# Tuning a nanobody against a Corynebacterium DUF4913 protein

The target is a DUF4913 domain-containing protein from Corynebacterium, possibly represented here by a single domain.

Target sequence: MSEPQFPTVYEFVDRLILPMYGATGSRIRSVNWSARWWAHPEAVARLDSLWRRYEYLRVNEPATFLETFLRVHADYHMRQLMSESSVFADCRREDEPTLPLPSDPIKKKETR

The site combines helical surfaces within target residues Val9 to Pro19 and Trp38 to Arg52 with nearby loops, including the amino terminus. The binder is a 123-residue nanobody, numbered sequentially rather than by an antibody scheme.

Starting sequence: QVQLVESGGGVVQPGRSLRLSCAASGFTDDYGVGGWYRQAPGKQRELVASILNLLGLTNYADSVKGRFTISRDNSKNTMYLQMNSLKPEDTAVYYCARNDPGYYRHDGSYDYWGQGTQVTVSS

Predicted complex (target, then binder):
């Protein structure tokens, strides 16, 4: 039984994702990212999914897993998180919380 | 003064069930990862199950998949491990653990650990 290379999504992100998708010099300050990524549901969901895919591929396709992981999975989600339309676009200087999309009630609860 | 307190261990026959609880106090948010680990005599401590607190996403060791269920009750700040179809090889001291989000540990270990509760499965 193979142990994961990264015990949790936090180690995975800290030791792999953040170094791999970083930027040089002052450009890092203009990246659409939040130092509190772990407080944002979308980021957590995408990054946890990437961590699980990484660990699966590492065990099941060891010779080629990094290319598949980067091209098929990681680049897609990281582009979404770092895009100008992402919640992280508002977090460059100071983290801003994710607010849920509004929803009116679909149907009323009947009083008894 | 952050604390984790396990309860619910005991001696049971094979095929029976137990539910472990991990009450957490002193935490101010629901971020991070909670987990259950176990250590049998003469063996290294191993992950049994984990739960990503924000979204309730779970992960299980292969040896317990389909038999054990990790869950949380946010209103009580309590994490649970429901253990069904217990086998003698499940005998171990069970530890709950939790990390603080935003902290990095070099060895990937959890920040807080309980004292452990003994689970013994024997006829």
């Amino acid at each position: 039984m193979s142990e994961p290379q990264f015990p949790t999504v936090y180690e995975f992100v800290d030791r792999l994702i953040l170094p791999m998708y970083g930027a040089t010099g002052s450009r890092i300050r203009s990246v659409n990212w939040s130092a509190r990524w772990w407080a944002h549901p979308e980021a957590v969901a995408r990054l946890d999914s990437l961590w699980r895919r990484y660990e699966y591929l590492r065990v099941n396709e060891p010779a080629t897993f990094l290319e598949t992981f980067l091209r098929v999975h990681a680049d897609y989600h990281m582009r979404q998180l770092m895009s100008e339309s992402s919640v992280f676009a508002d977090c460059r200087r100071e983290d801003e919380p994710t607010l849920p999309l509004p929803s009116d009630p679909i149907k009323k609860k009947e009083t008894r | 003064q952050v604390q984790l307190v396990e309860s619910g261990g005991g001696v049971v026959q094979p095929g029976r069930s137990l539910r472990l609880s991990c009450a957490a106090s002193g935490f101010t948010d629901d971020y991070g990862v909670g987990g259950w680990y176990r250590q049998a005599p003469g063996k290294q401590r191993e992950l049994v199950a984990s739960i990503l607190n924000l979204l309730g996403l779970t992960n299980y060791a292969d040896s317990v998949k389909g038999r054990f269920t990790i869950s949380r009750d946010n209103s009580k700040n309590t994490m649970y491990l429901q253990m069904n179809s217990l086998k003698p090889e499940d005998t171990a001291v069970y530890y709950c653990a939790r990390n603080d989000p935003g902290y990095y540990r070099h060895d990937g270990s959890y920040d807080y650990w309980g004292q452990g509760t003994q689970v013994t499965v024997s006829s």

All structures and binding outcomes here are computed, not measured. The starting design, which has no reliable placement on the target, is the first running best.

## Across the binding loops

Round 1. Can the variant with Tyr31Trp in CDR1 and Tyr110Lys in CDR3 out-bind the running best?

Prediction: No, it falls short. Neither design docks convincingly, so contacts cannot explain the loss.

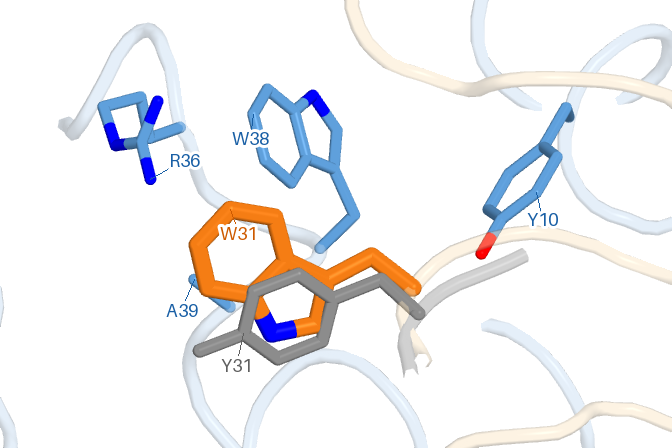
Tyr31Trp, with the old side chain gray, the new one orange, and target Tyr10, Arg36, Trp38 and Ala39 blue. Throughout, dashed lines are the polar contacts of just the one model drawn; the discussion ignores those that don't recur across predictions.

Round 2. Do Thr58His and Asn59Tyr in CDR2 disrupt association with the target?

Prediction: Yes, association is disrupted. Both replacements add rings, but with the placement still uncertain, neither can be singled out.

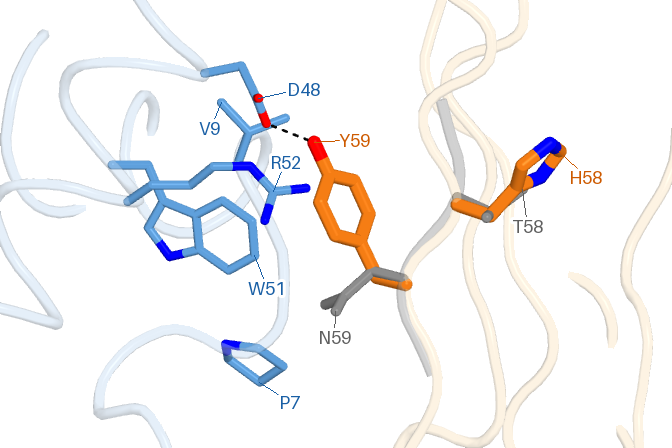
Thr58His and Asn59Tyr near target Trp51 and Arg52, with the old binder laid onto the new pose.

Round 3. If the running best acquires Thr58Tyr in CDR2 and Gly108His in CDR3, which way does binding move?

Prediction: Downward, most likely. Both positions gain bulk, and no trustworthy pose emerges to show why the pair fares worse.

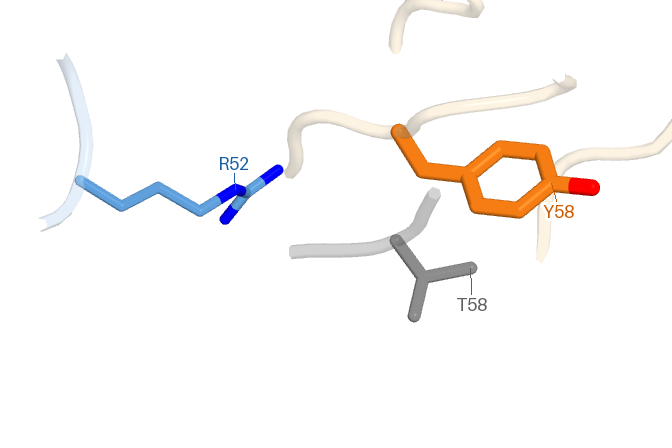
Thr58Tyr beside target Arg52.

Round 4. Weaker or stronger: the binder with Gly32Lys in CDR1?

Prediction: Weaker. A long, positive side chain may be unwelcome here, though there is no dependable structure to consult.

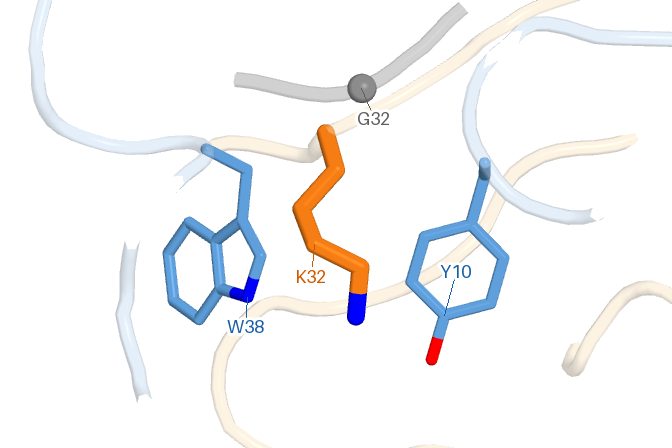
Gly32Lys with target Tyr10 and Trp38.

Round 5. Following Gly32Asp and Thr58Ile, how does the binder compare with the running best?

Prediction: It binds better, and both replacements carry forward. A credible pose appears, in which binder Asp32 grazes target Tyr10 and binder Ile58 makes a backbone hydrogen bond to target Arg52. That bond does not require isoleucine, and this round cannot divide the credit.

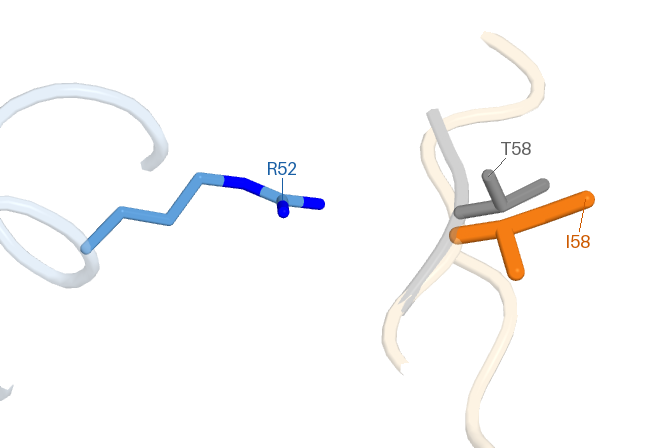
Thr58Ile beside target Arg52.

## The base of CDR3 and its surroundings

Round 6. Can the Asn99Tyr variant out-bind the running best?

Prediction: No, it ties and is set aside. In CDR3, Asn99 hydrogen-bonds to target Thr8 and rests against Thr8 and Tyr10. Tyrosine keeps only the Tyr10 contact, and binder Leu54 loses touch with target Pro41. The ring's broader surface may offset these losses.

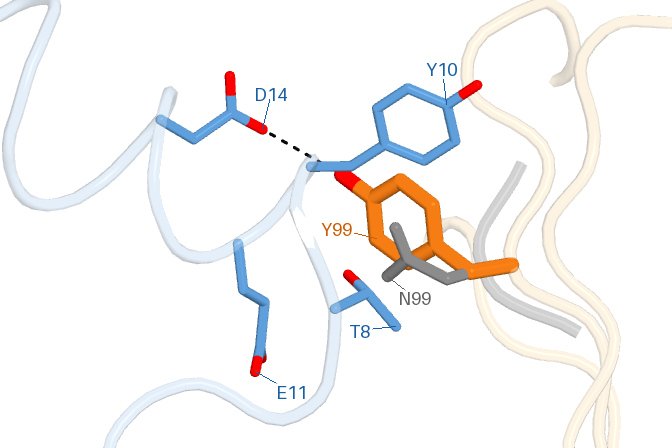
Asn99Tyr with target Thr8, Tyr10, Glu11 and Asp14.

Round 7. Does Asp100Glu in CDR3 disrupt association?

Prediction: Yes, it does. Binder Asp100 has no consistent target contact, yet one extra methylene leaves the pose uncertain. The shorter acid may help shape the loop.

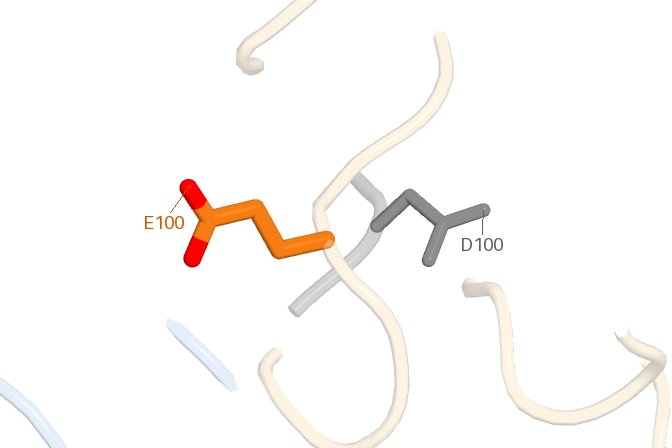
Asp100Glu laid onto the earlier design's pose, with no target residue close enough to draw.

Round 8. With Gly34Met in CDR1 and Asn99Tyr, which way does binding move?

Prediction: Upward, most likely, and both replacements are kept. Binder Tyr99 lies against target Thr8 and Tyr10 without asparagine's hydrogen bond, and binder Asn59 gains contact with target Met1. Position 34 has no steady target contact before or after. Since Asn99Tyr alone ties, methionine appears to matter, by itself or with the tyrosine, perhaps by supporting the loops from within.

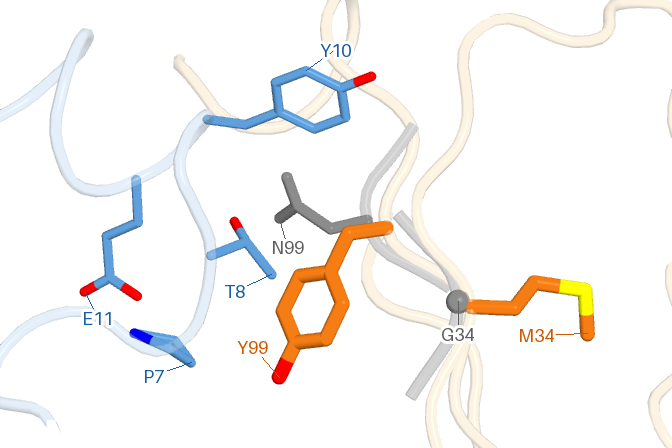
Gly34Met and Asn99Tyr with target Pro7, Thr8, Tyr10 and Glu11.

## The loops facing the target's helices

Round 9. Weaker or stronger: the binder with Ile58Thr?

Prediction: Neither, so isoleucine stays. Both residues make the backbone hydrogen bond to target Arg52. The tie suggests that Gly32Asp drives the gain in round 5.

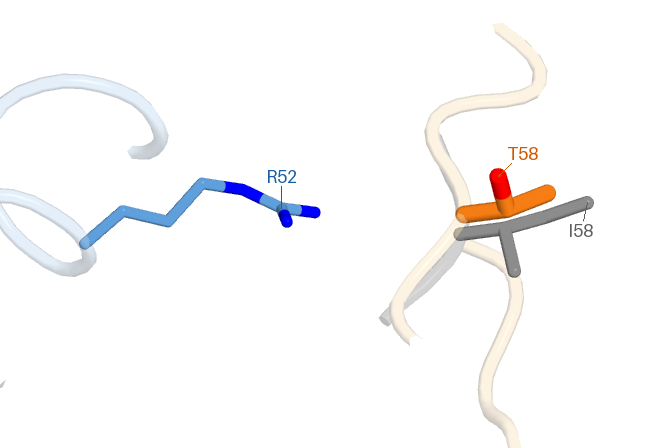
Ile58Thr beside target Arg52.

Round 10. How does the Tyr31Arg variant compare with the running best in affinity?

Prediction: It falls far short. In CDR1, Tyr31 makes a backbone hydrogen bond to target Tyr10 and nestles against target Trp38 and Ala39. With arginine, no reliable pose remains. A flexible, charged chain probably substitutes poorly for a ring on this nonpolar patch.

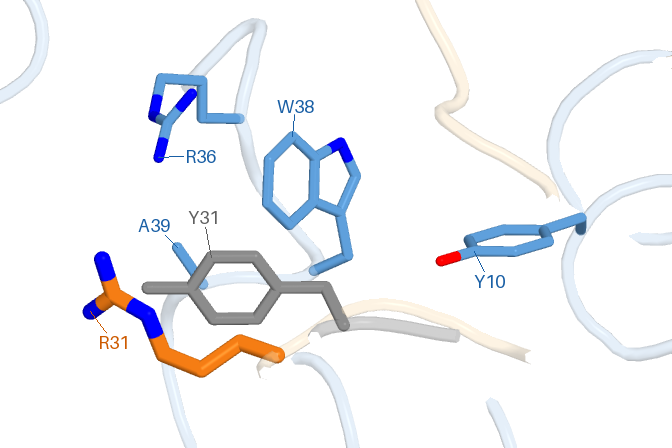
Tyr31Arg with target Tyr10, Arg36, Trp38 and Ala39.

Round 11. Following Val33Trp in CDR1 and Ile58Thr, how does binding compare?

Prediction: It is far worse. Binder Val33 sits against target Thr8 and Tyr10, and Ile58 bonds to target Arg52, but the variant cannot be placed with confidence. Because Ile58Thr alone is neutral, an oversized tryptophan is the likely cause.

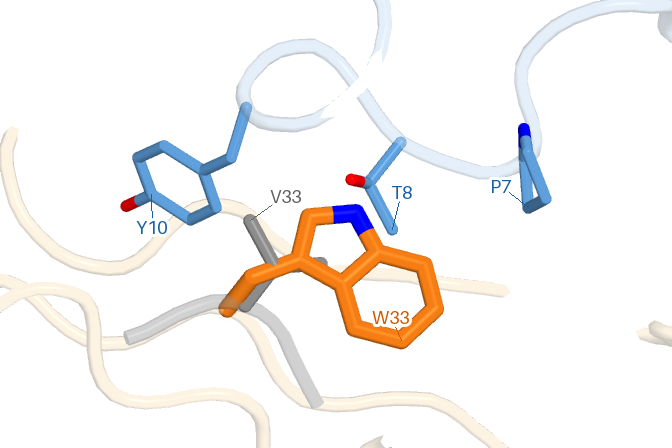
Val33Trp with target Pro7, Thr8 and Tyr10.

Round 12. Can the Leu52Gln variant out-bind the running best?

Prediction: No, it falls short. In CDR2, Leu52 presses against target Val44, whereas glutamine only brushes Val44 and Tyr10. Binder Val33 also loses target Thr8, and binder Asn59 and Tyr60 lose target Met1. A polar amide seems to weaken a hydrophobic contact and loosen the wider fit.

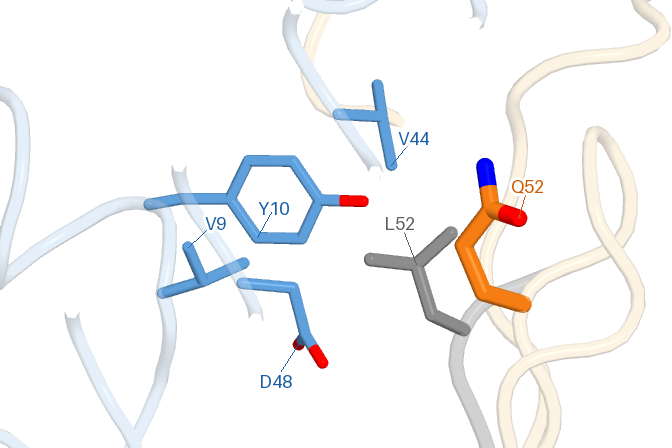
Leu52Gln with target Val9, Tyr10, Val44 and Asp48.

Round 13. Do Leu55Glu in CDR2 and Pro101Tyr in CDR3 disrupt association?

Prediction: Yes, severely, and the pose becomes uncertain. Binder Leu55 covers target Pro41, Val44 and Ala45, while binder Pro101 meets target Tyr10 and Trp38. Charge on a nonpolar surface, the loss of a compact, rigid proline, or both could be responsible.

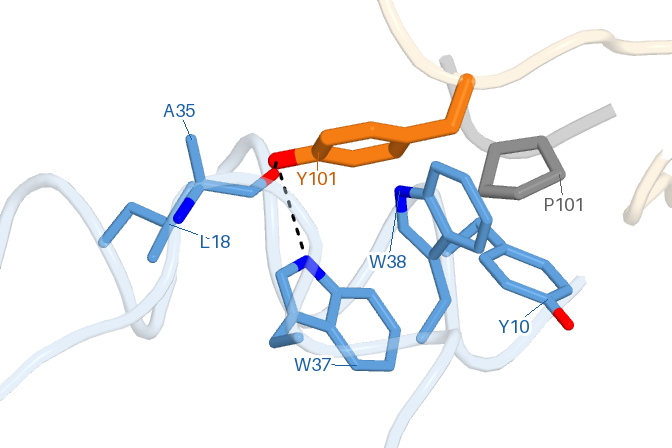
Pro101Tyr with target Tyr10, Leu18 and Trp38.

Round 14. If the running best acquires Val33Asp, which way does binding move?

Prediction: Sharply downward, most likely. Valine's packing against target Thr8 and Tyr10 gives way to an undefined pose. Aspartate is similar in size, so the cost probably comes from burying a charge. Together with round 11, this suggests the position needs something both small and nonpolar.

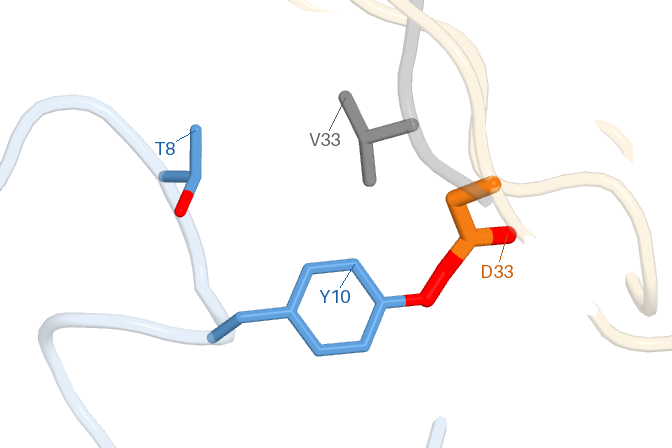
Val33Asp with target Thr8 and Tyr10.

## The margins of the interface

Round 15. Weaker or stronger: the binder with Asp32Glu in CDR1?

Prediction: Stronger, and glutamate is kept. Both acids only skim target Tyr10, so the contacts do not explain the gain. Given lysine's poor showing, a preference for negative charge is plausible, with the longer acid better suited.

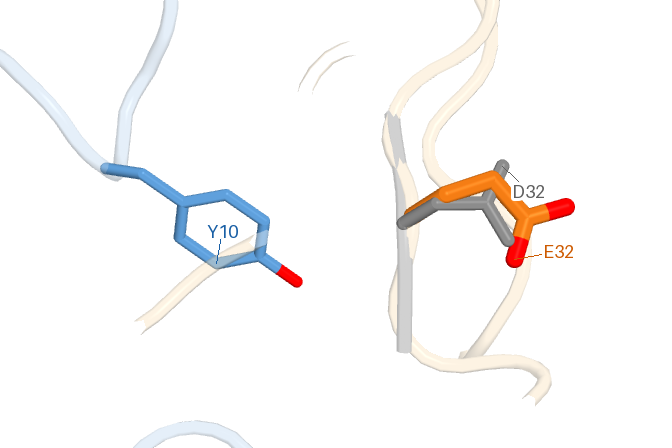
Asp32Glu beside target Tyr10.

Round 16. How does the variant with Ile58Thr in CDR2 and Asp111Thr in CDR3 compare in affinity?

Prediction: It outperforms the running best, and both replacements are kept. Binder position 58 retains its backbone bond to target Arg52, and position 111 has no steady target contact in either form. Elsewhere, binder Leu47 gains a backbone hydrogen bond to target Glu3 and packing against Pro4. Binder Tyr99 trades target Tyr10 for Pro7, and binder Tyr110 leaves target Thr8. The earlier tie for Ile58Thr points to Asp111Thr, perhaps acting through a shift in how the binder sits.

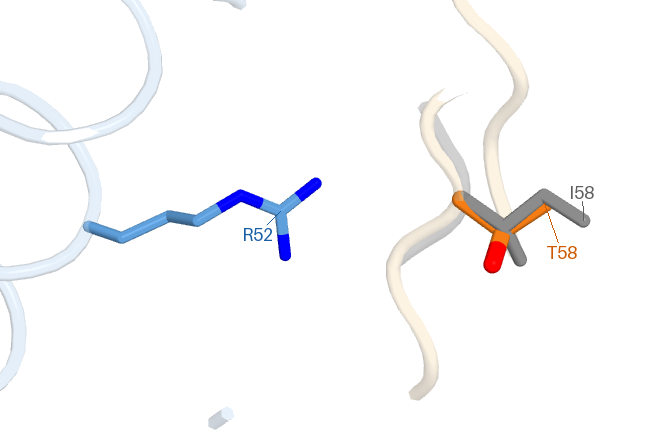
Ile58Thr with target Arg52.

## The whole interface

The overall best is the round 16 design, predicted to bind far better than the start. It carries Gly32Glu, Gly34Met, Asn99Tyr and Asp111Thr, with position 58 back at threonine.

Final sequence: QVQLVESGGGVVQPGRSLRLSCAASGFTDDYEVMGWYRQAPGKQRELVASILNLLGLTNYADSVKGRFTISRDNSKNTMYLQMNSLKPEDTAVYYCARYDPGYYRHDGSYTYWGQGTQVTVSS

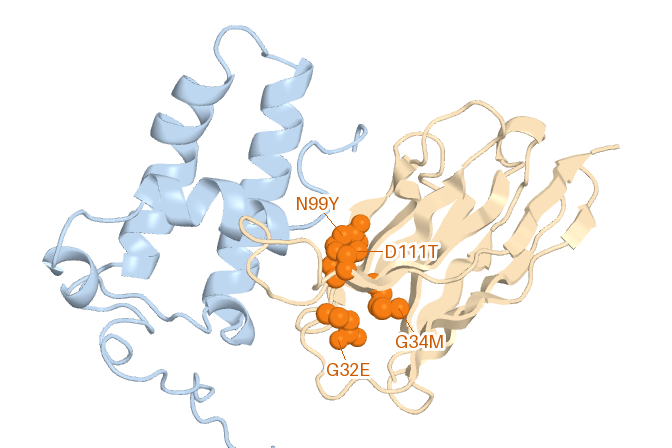
The final complex, with the target pale blue, the binder pale orange, and side chains that differ from the start as orange spheres.

What does this target want from a binder? The predictions favor a closely fitted, largely nonpolar center. Around target Tyr10, with Thr8 and Trp38 nearby, that means aromatic Tyr31, small Val33 and probably compact Pro101 on the binder. Binder leucines 52, 54, 55 and 57 cover the target helix from Pro41 to Asp48, and binder Tyr99 rests on target Pro7 and Thr8.

Polar contacts complete the modeled interface. Binder Tyr104 lies along target Tyr10, Glu11, Asp14 and Arg15, and binder Arg105 forms a salt bridge with Asp14, though neither binder residue is varied here. Binder Leu47, Tyr60 and Asp62 hydrogen-bond to the target's amino-terminal segment. Position 58 reaches target Arg52 through its backbone and accepts threonine or isoleucine.

Among binder positions with little direct contact, the predictions favor glutamate at 32, aspartate at 100 and, less directly shown, methionine at 34 and threonine at 111. They disfavor arginine at 31, lysine at 32, bulk or negative charge at 33, polar glutamine at 52, and glutamate at 55 combined with tyrosine at 101.